The target was the enamine deaminase RidA (YjgF/YER057c/UK114 family) from Albimonas.

Target sequence: MKRTPVNPLDWSAALPMSQGELIEGASRRLRIAGQGELWEDPDDPAGLGVGCPGDMARQLEAALSNVDAVLSAAGMARRHLVQVRLLTTDMRALLAEADAYAAWIAEAGVAPPLTLIGVAALVHPDLMVMVEAEAEA

Starting nanobody, numbered sequentially along the chain: QVQLVEYGGGSVQAGGYLRLSCVASGSSSPLDYMGWYRQAPGKERELVASISDEGKTYYADSVKGRFTISRDNAKNTVYLQMNSLKPEDTAVYYCAAVDSSSKPRKYWGQGTQVTVSS

Modelled complex:
């Protein structure tokens, strides 16, 4: 697989991302559902629990670790990520943790396209962030 | 089995203060997170404040600067100091705790009424 960064505009030069990335010669694609600091809780109306209520840093760390776990289970690695989306109910809190994402993606030596999106709610009221991603190899 | 009991609810005039406490029993170690939620009539339950066993705190924007959460890990007790109370703070306040020893489990108290009259 060959990846070529495509950055024709100036607005993202200091960000840990490419504006686009041309992918050639990939033979496998993994779509990763939104990951969060979520646990099974049969007493919750949605059957889900959050172990770190109010803690954006710990929730983001757990979400990124879960992305790594899904990649590993598919025989892939973090360097195979080609698209990342961070969805949050609290953009200010997420931006305060931006260095955590930057460090995490830099360890893989890649800079896939990244979108940060504020949403009104996530699947659990205590959940502050989810990470959705795609990988190719 | 962890059990949570809230104390300190009641009625106060606007501008007043209350101190809530919540005692956890049935755990030999500090709970990973303790916190306060509230539910006003006709509204969804919302997280008001939380505190980790390491002392990391979170506050909802509606209470920042007025409410202070603290905990005593030796007593497995969490406190909520509520200052400059407003009528919109009127709600049932629920203590909650998370035990993450292997798989996170969340525990709820029965709730205590806080009423702030104008």
């Amino acid at each position: 697989m060959k990846r070529t960064p495509v950055n024709p505009l100036d607005w993202s030069a200091a960000l840990p991302m490419s504006q686009g990335e041309l992918i050639e010669g990939a033979s496998r694609r993994l779509r990763i559902a939104g990951q969060g600091e979520l646990w099974e809780d049969p007493d919750d109306p949605a059957g889900l629990g959050v172990g770190c209520p109010g803690d954006m840093a710990r929730q983001l760390e757990a979400a990124l670790s879960n992305v790594d776990a899904v990649l590993s289970a598919a025989g892939m690695a973090r360097r195979h990520l080609v698209q990342v989306r961070l969805l949050t109910t609290d953009m200010r809190a997420l931006l305060a943790e931006a260095d955590a994402y930057a460090a995490w993606i830099a360890e893989a030596g890649v800079a896939p396209p990244l979108t940060l999106i504020g949403v009104a709610a996530l699947v659990h009221p205590d959940l502050m962030v989810m990470v959705e991603a795609e990988a190719e190899a | 089995q962890v059990q949570l009991v809230e104390y300190g609810g009641g009625s106060v005039q606007a501008g007043g203060y209350l101190r809530l406490s919540c005692v956890a029993s049935g755990s030999s170690s500090p709970l990973d997170y303790m916190g306060w939620y509230r539910q006003a009539p006709g509204k969804e339950r919302e997280l008001v404040a939380s505190i980790s066993d390491e002392g990391k705190t979170y506050y909802a924007d509606s209470v920042k600067g007025r409410f202070t959460i603290s905990r005593d890990n030796a007593k497995n007790t969490v406190y909520l100091q509520m200052n400059s109370l407003k009528p919109e703070d009127t709600a049932v306040y629920y203590c909650a705790a998370v035990d993450s020893s292997s798989k996170p489990r969340k525990y709820w108290g029965q709730g205590t009424q806080v009423t702030v009259s104008s």

All structures and outcomes here were predicted by computation, not measured in an experiment.

The first step was Y33F, in CDR1, and by the model's reckoning it gave a weaker binder than the starting design. The binder's Tyr33 had rested against Gly51, Cys52, Pro53 and Asp55 in a target loop and hydrogen-bonded to Asp55. Phenylalanine kept the ring without the hydroxyl, and the variant could not be placed reliably. The missing polar group may have mattered.

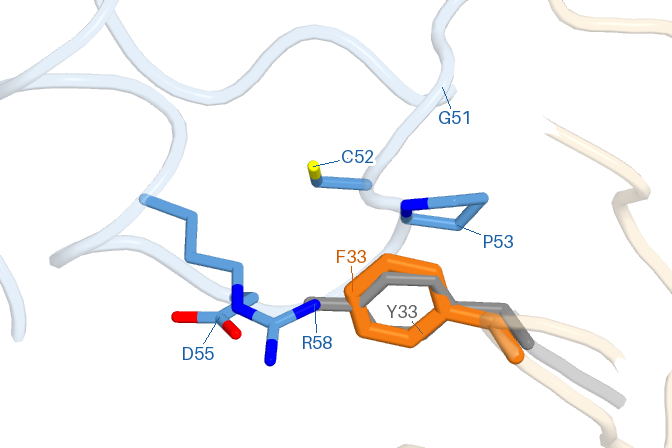
Y33F beside target Gly51, Cys52, Pro53 and Asp55, with the old side chain in gray, the new one in orange and target residues in blue. These views use one predicted model apiece and draw its polar contacts as dashes; the text follows the consensus of the predictions, so the two can differ.

The paired CDR3 swaps K103G and P104S registered as a large predicted regression from the incumbent, the best design so far. The binder's Lys103 had only grazed target Glu40, while Pro104 lay against target Trp39 and Gly51. No dependable complex emerged. Introducing glycine and removing proline could both have loosened the loop, but their effects were not separable.

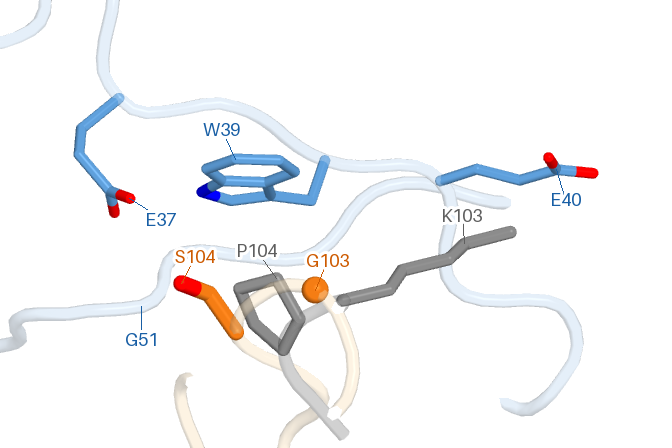
K103G and P104S near target Glu37, Trp39, Glu40 and Gly51.

When Y33W and K56R were introduced together, predicted binding declined. Both original residues had engaged target Asp55, Tyr33 by a hydrogen bond and Lys56, in CDR2, by packing and a salt bridge. Tryptophan preserved aromatic character and arginine positive charge, but each changed the size and geometry of the group on offer. The new arrangement was uncertain, and neither swap could be singled out.

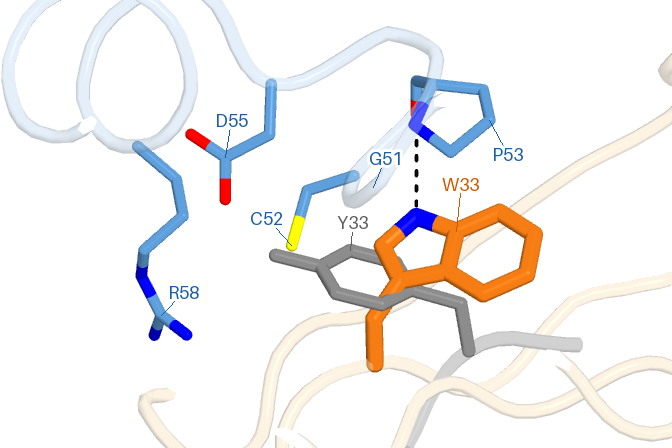
Y33W with target Gly51, Cys52, Pro53, Asp55 and Arg58.

S50R with P104R was predicted to disfavor complex formation strongly. The binder's small Ser50, in CDR2, had hydrogen-bonded to the backbone of target Pro53, and Pro104 had supplied a compact nonpolar surface for target Trp39. Long, charged arginines may have been hard to accommodate at either site, although the model offered no trustworthy structure to show it.

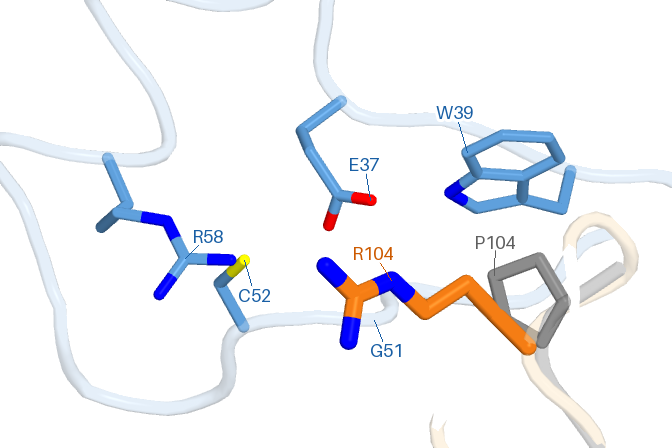
P104R, laid onto the earlier design's pose, near target Glu37, Trp39 and Gly51.

The computed outcome of P104Y alone was a large loss of binding. Tyrosine can in principle pack well against a tryptophan, yet proline's contacts with target Trp39 and Gly51 gave way to no well-defined interface. Proline also restrains the backbone, so this version of CDR3 may have relied on it for shape.

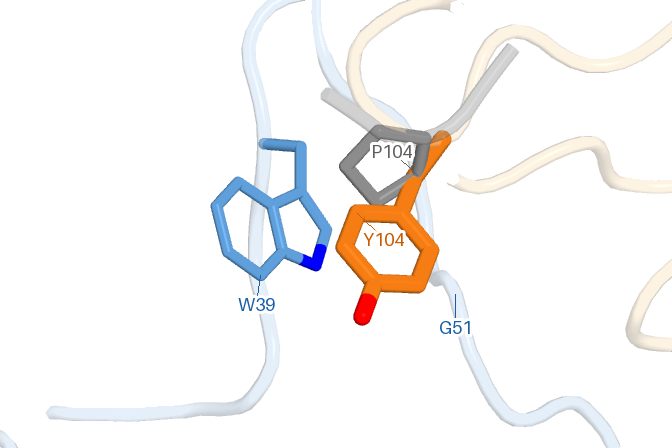
P104Y beside target Trp39 and Gly51.

Once K103L was made, the binder was expected to grip the target far more loosely than the incumbent did, and its placement became uncertain. The faint contact between Lys103 and target Glu40 did not explain so large an effect. Longer-range attraction to this acidic surface, or an influence on the conformation of CDR3, might have contributed.

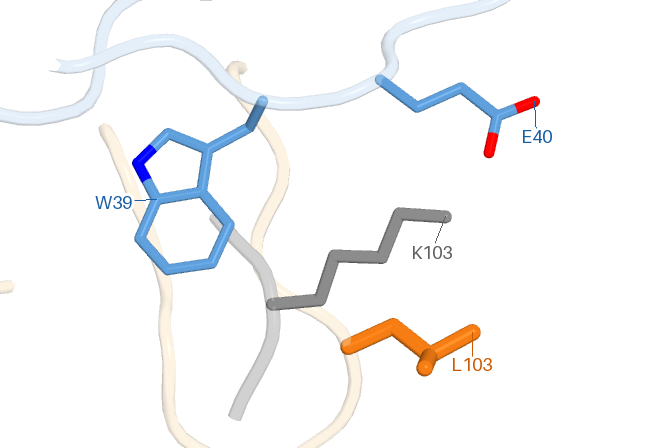
K103L, superimposed on the earlier design's pose, near target Trp39 and Glu40.

By the model's reckoning, the Y33I variant was a much weaker binder than the incumbent. Isoleucine put a branched, wholly nonpolar side chain where tyrosine had lain along the target's Gly51 to Pro53 stretch and reached Asp55. No convincing binding mode was found, and either its shape or its lack of polarity could have been responsible.

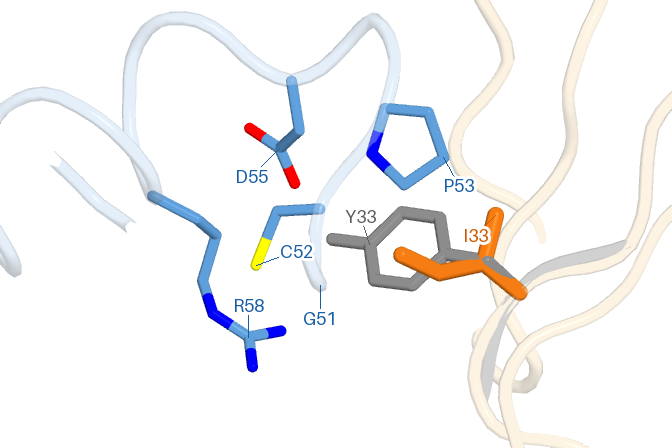
Y33I, laid onto the earlier design's pose, beside target Gly51, Cys52, Pro53 and Asp55.

The next step, Y33M with S50W, marked a steep predicted regression and left the complex unresolved. It removed the hydroxyls that had bonded to target Asp55 and to the backbone of target Pro53. Tryptophan also added considerable bulk where serine had approached the main chain closely. Crowding was plausible, but the loss belonged to the pair.

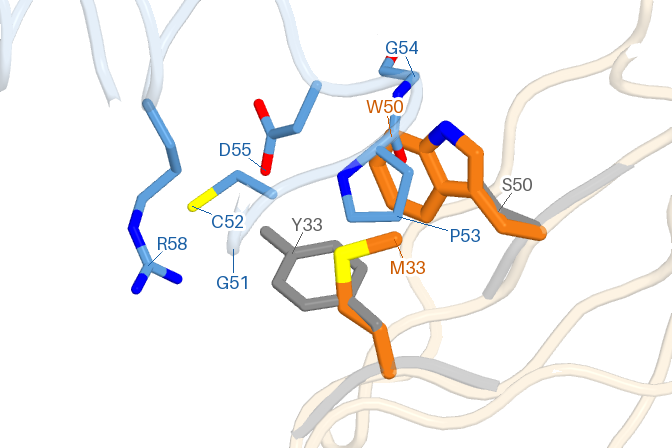
Y33M and S50W, overlaid on the earlier design's pose, along the target's Gly51 to Asp55 segment.

When Y58R and P104E entered the incumbent, modelled binding fell sharply. The binder's Tyr58, in CDR2, had covered target Gly54 and Met128, and Pro104 had met target Trp39 and Gly51. Both packing residues became charged, with the glutamate joining a loop that faced acidic target residues. Lost packing or repulsion might have accounted for the result, though no reliable pose distinguished them.

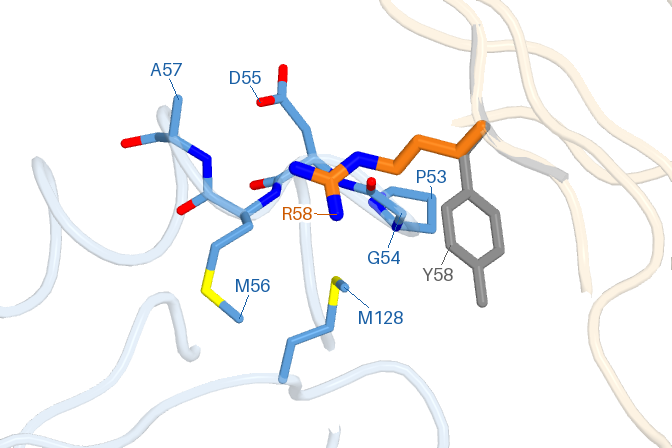
Y58R, set on the earlier design's pose, near target Gly54, Asp55 and Met128.

K106Y, in CDR3, likely disfavored complex formation, according to the prediction. The binder's Lys106 had formed a salt bridge with target Asp126, which also accepted a hydrogen bond from the framework residue Tyr37. A neutral tyrosine could not replace that charge pairing, a reasonable explanation for the decline, although the variant's own contacts remained uncertain.

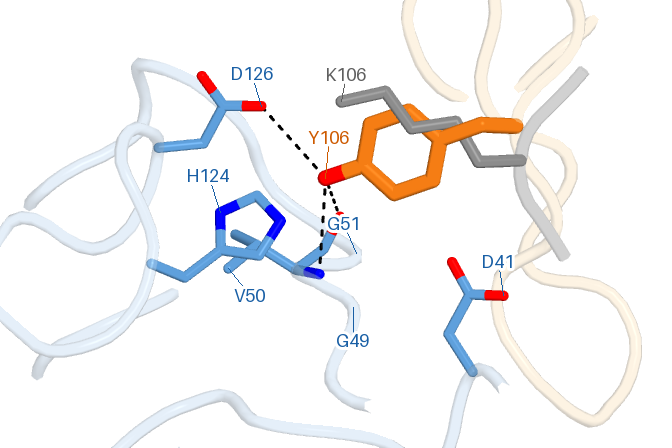
K106Y with target Asp41, Val50, His124 and Asp126.

The predicted outcome of Y33G with K103S was a severe loss of binding. Glycine left no side chain to meet target Cys52, Pro53 or Asp55, and serine removed the positive charge near target Glu40. The model settled on no clear complex. Since a lone swap at each position had already been costly, either could have contributed.

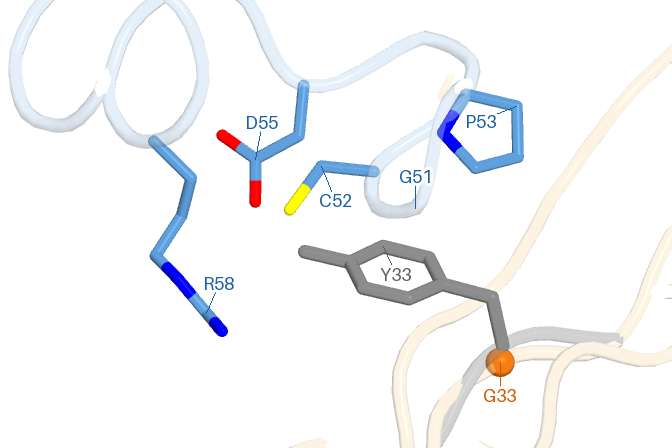
Y33G, laid onto the earlier design's pose, beside target Cys52, Pro53 and Asp55.

Once S100L was made in CDR3, the binder was predicted to hold the target more tightly than the incumbent did. Ser100 had scarcely reached target Gly51, whereas leucine packed against both Gly51 and Trp39. A larger nonpolar side chain suits an indole ring and the exposed backbone of a glycine, and the gain probably came from covering them. This variant became the incumbent.

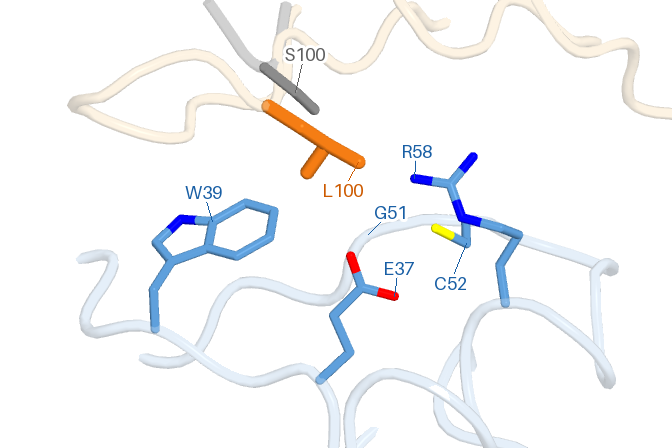
S100L near target Glu37, Trp39, Gly51 and Cys52.

By the model's reckoning, Y33S gave about as good a binder as the new incumbent. Serine kept contact with target Cys52 but gave up the packing on Pro53 and Asp55 and the hydrogen bond to Asp55. Elsewhere, target Arg58 gained a hydrogen bond from the backbone of binder Asp32 and a salt bridge with binder Asp53, while binder Val98 reached target Trp39. These contacts may have offset the losses, so tyrosine was not indispensable in this background. The incumbent nevertheless stood.

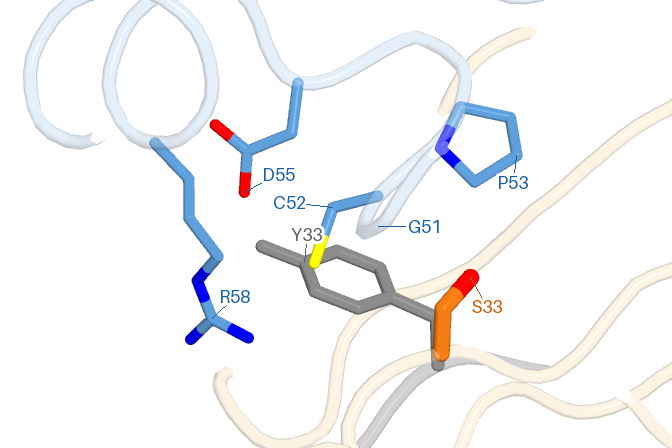
Y33S with target Cys52, Pro53, Asp55 and Arg58.

Y33F, now on the Leu100 background, came out as a predicted regression. The ring still packed on target Cys52 and Pro53 but lost Asp55 altogether. Binder Asp32 and Asp53 formed salt bridges with target Arg58, apparently without making up the difference. Because serine had lost the same hydrogen bond at no real cost, that bond was not the whole explanation. Perhaps a bulky group near Asp55 was worthwhile only if it could also bond to it.

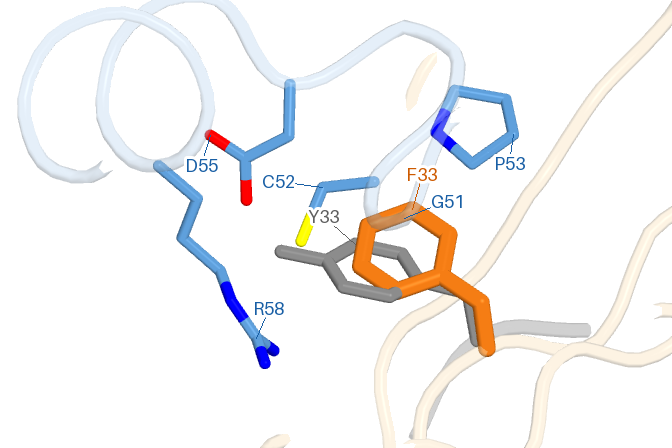
Y33F with target Gly51, Cys52, Pro53, Asp55 and Arg58.

When K106D was introduced, computed binding dropped steeply, and no credible complex remained. The swap replaced the lysine partner of target Asp126 with another carboxylate. Taken with the milder loss from tyrosine, albeit in an earlier background, this suggested that removing the attraction was costly and turning it into repulsion more so.

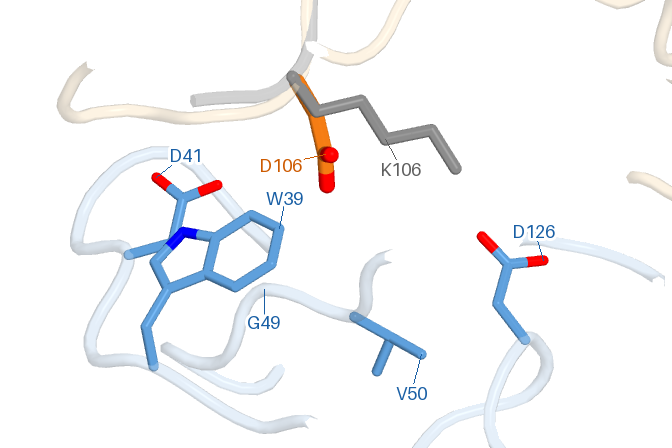
K106D, overlaid on the earlier design's pose, near target Asp41, Val50 and Asp126.

V98N, in CDR3, was predicted to favor complex formation. Valine had simply rested on target Gly51, whereas asparagine hydrogen-bonded to the backbone of target Val50 and Gly51. A loop leaves main-chain polar groups available, and a short amide can pair with them as valine cannot, which probably explained the gain. Asn98 joined Leu100 in the incumbent.

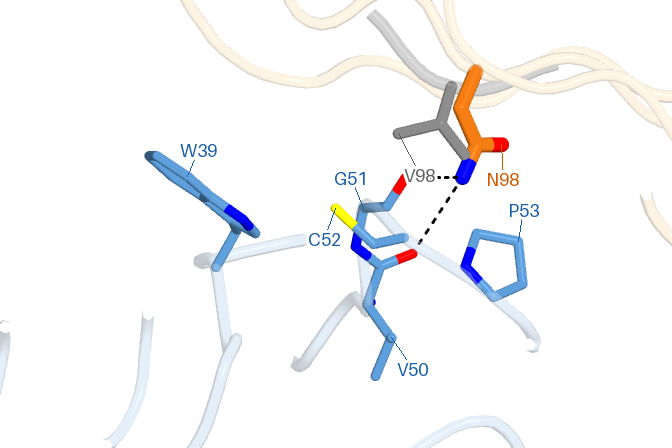
V98N beside target Trp39, Val50, Gly51 and Pro53.

The modelled outcome of E54A with P104Y was a gain in binding, and both swaps were kept. Binder position 54, in CDR2, made no lasting target contact before or after. Pro104 by then touched only target Trp39, whereas tyrosine spread across Trp39, Asp41, Gly49, Val50 and Gly51 and hydrogen-bonded to the Val50 backbone. Binder Leu100 also regained packing on Trp39.

The broader footprint offered a plausible explanation, yet P104Y alone had been a large predicted loss in the starting design. Leu100 and Asn98 may have positioned CDR3 to accept the ring, or removing the negative charge of Glu54 may have helped indirectly. Neither swap was tested alone on this background, so the credit could not be divided.

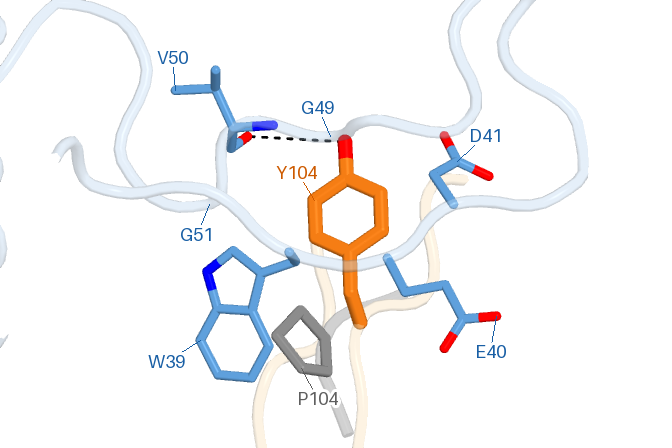
P104Y with target Trp39, Asp41, Gly49, Val50 and Gly51.

The best design carried E54A, V98N, S100L and P104Y. It was predicted to bind far better than the starting nanobody, with a confidently modelled interface.

Final sequence: QVQLVEYGGGSVQAGGYLRLSCVASGSSSPLDYMGWYRQAPGKERELVASISDAGKTYYADSVKGRFTISRDNAKNTVYLQMNSLKPEDTAVYYCAANDLSSKYRKYWGQGTQVTVSS

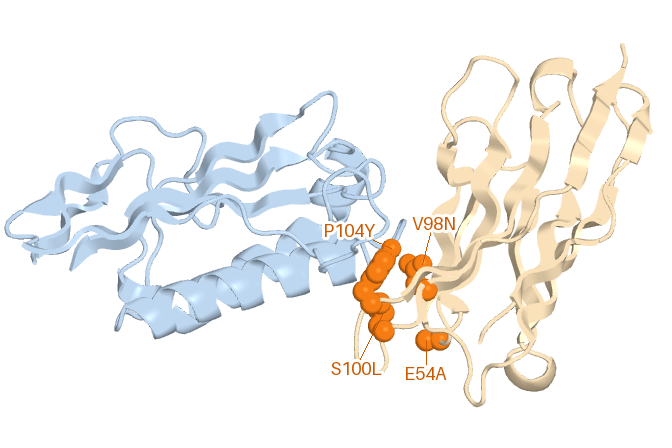
The whole final complex, with the target in pale blue, the binder in pale orange and the side chains that differ from the start as orange spheres.

The predictions favored a binder that combined close packing with hydrogen bonds to the backbone of the target's Gly49 to Asp55 loop. In CDR3, that meant a short amide at position 98 for target Val50 and Gly51, and a nonpolar leucine at 100 against target Trp39 and Gly51. Tyrosine at 104 extended this patch, but was favored only in the company of Asn98, Leu100 and Ala54. Without them, every variant lacking Pro104 fared much worse.

The target's aspartates were each met by a tyrosine and a lysine: Asp55 by binder Tyr33 and Lys56, and Asp126 by binder Tyr37 and Lys106. Binder Ser50 bonded to the backbone of target Pro53, Leu47 packed on that proline, and Tyr58 covered target Gly54. Of these, Tyr37 and Leu47 were never varied, and Ser50, Lys56 and Tyr58 were changed only in pairs, so their individual worth remained uncertain.

The predictions argued against losing the positive charge at binder position 106, and especially against reversing it. They disfavored phenylalanine or isoleucine at 33, where serine was tolerated alongside new contacts elsewhere, and more tentatively disfavored bulky residues at 50. They also favored keeping Lys103, despite how little of the target it touched.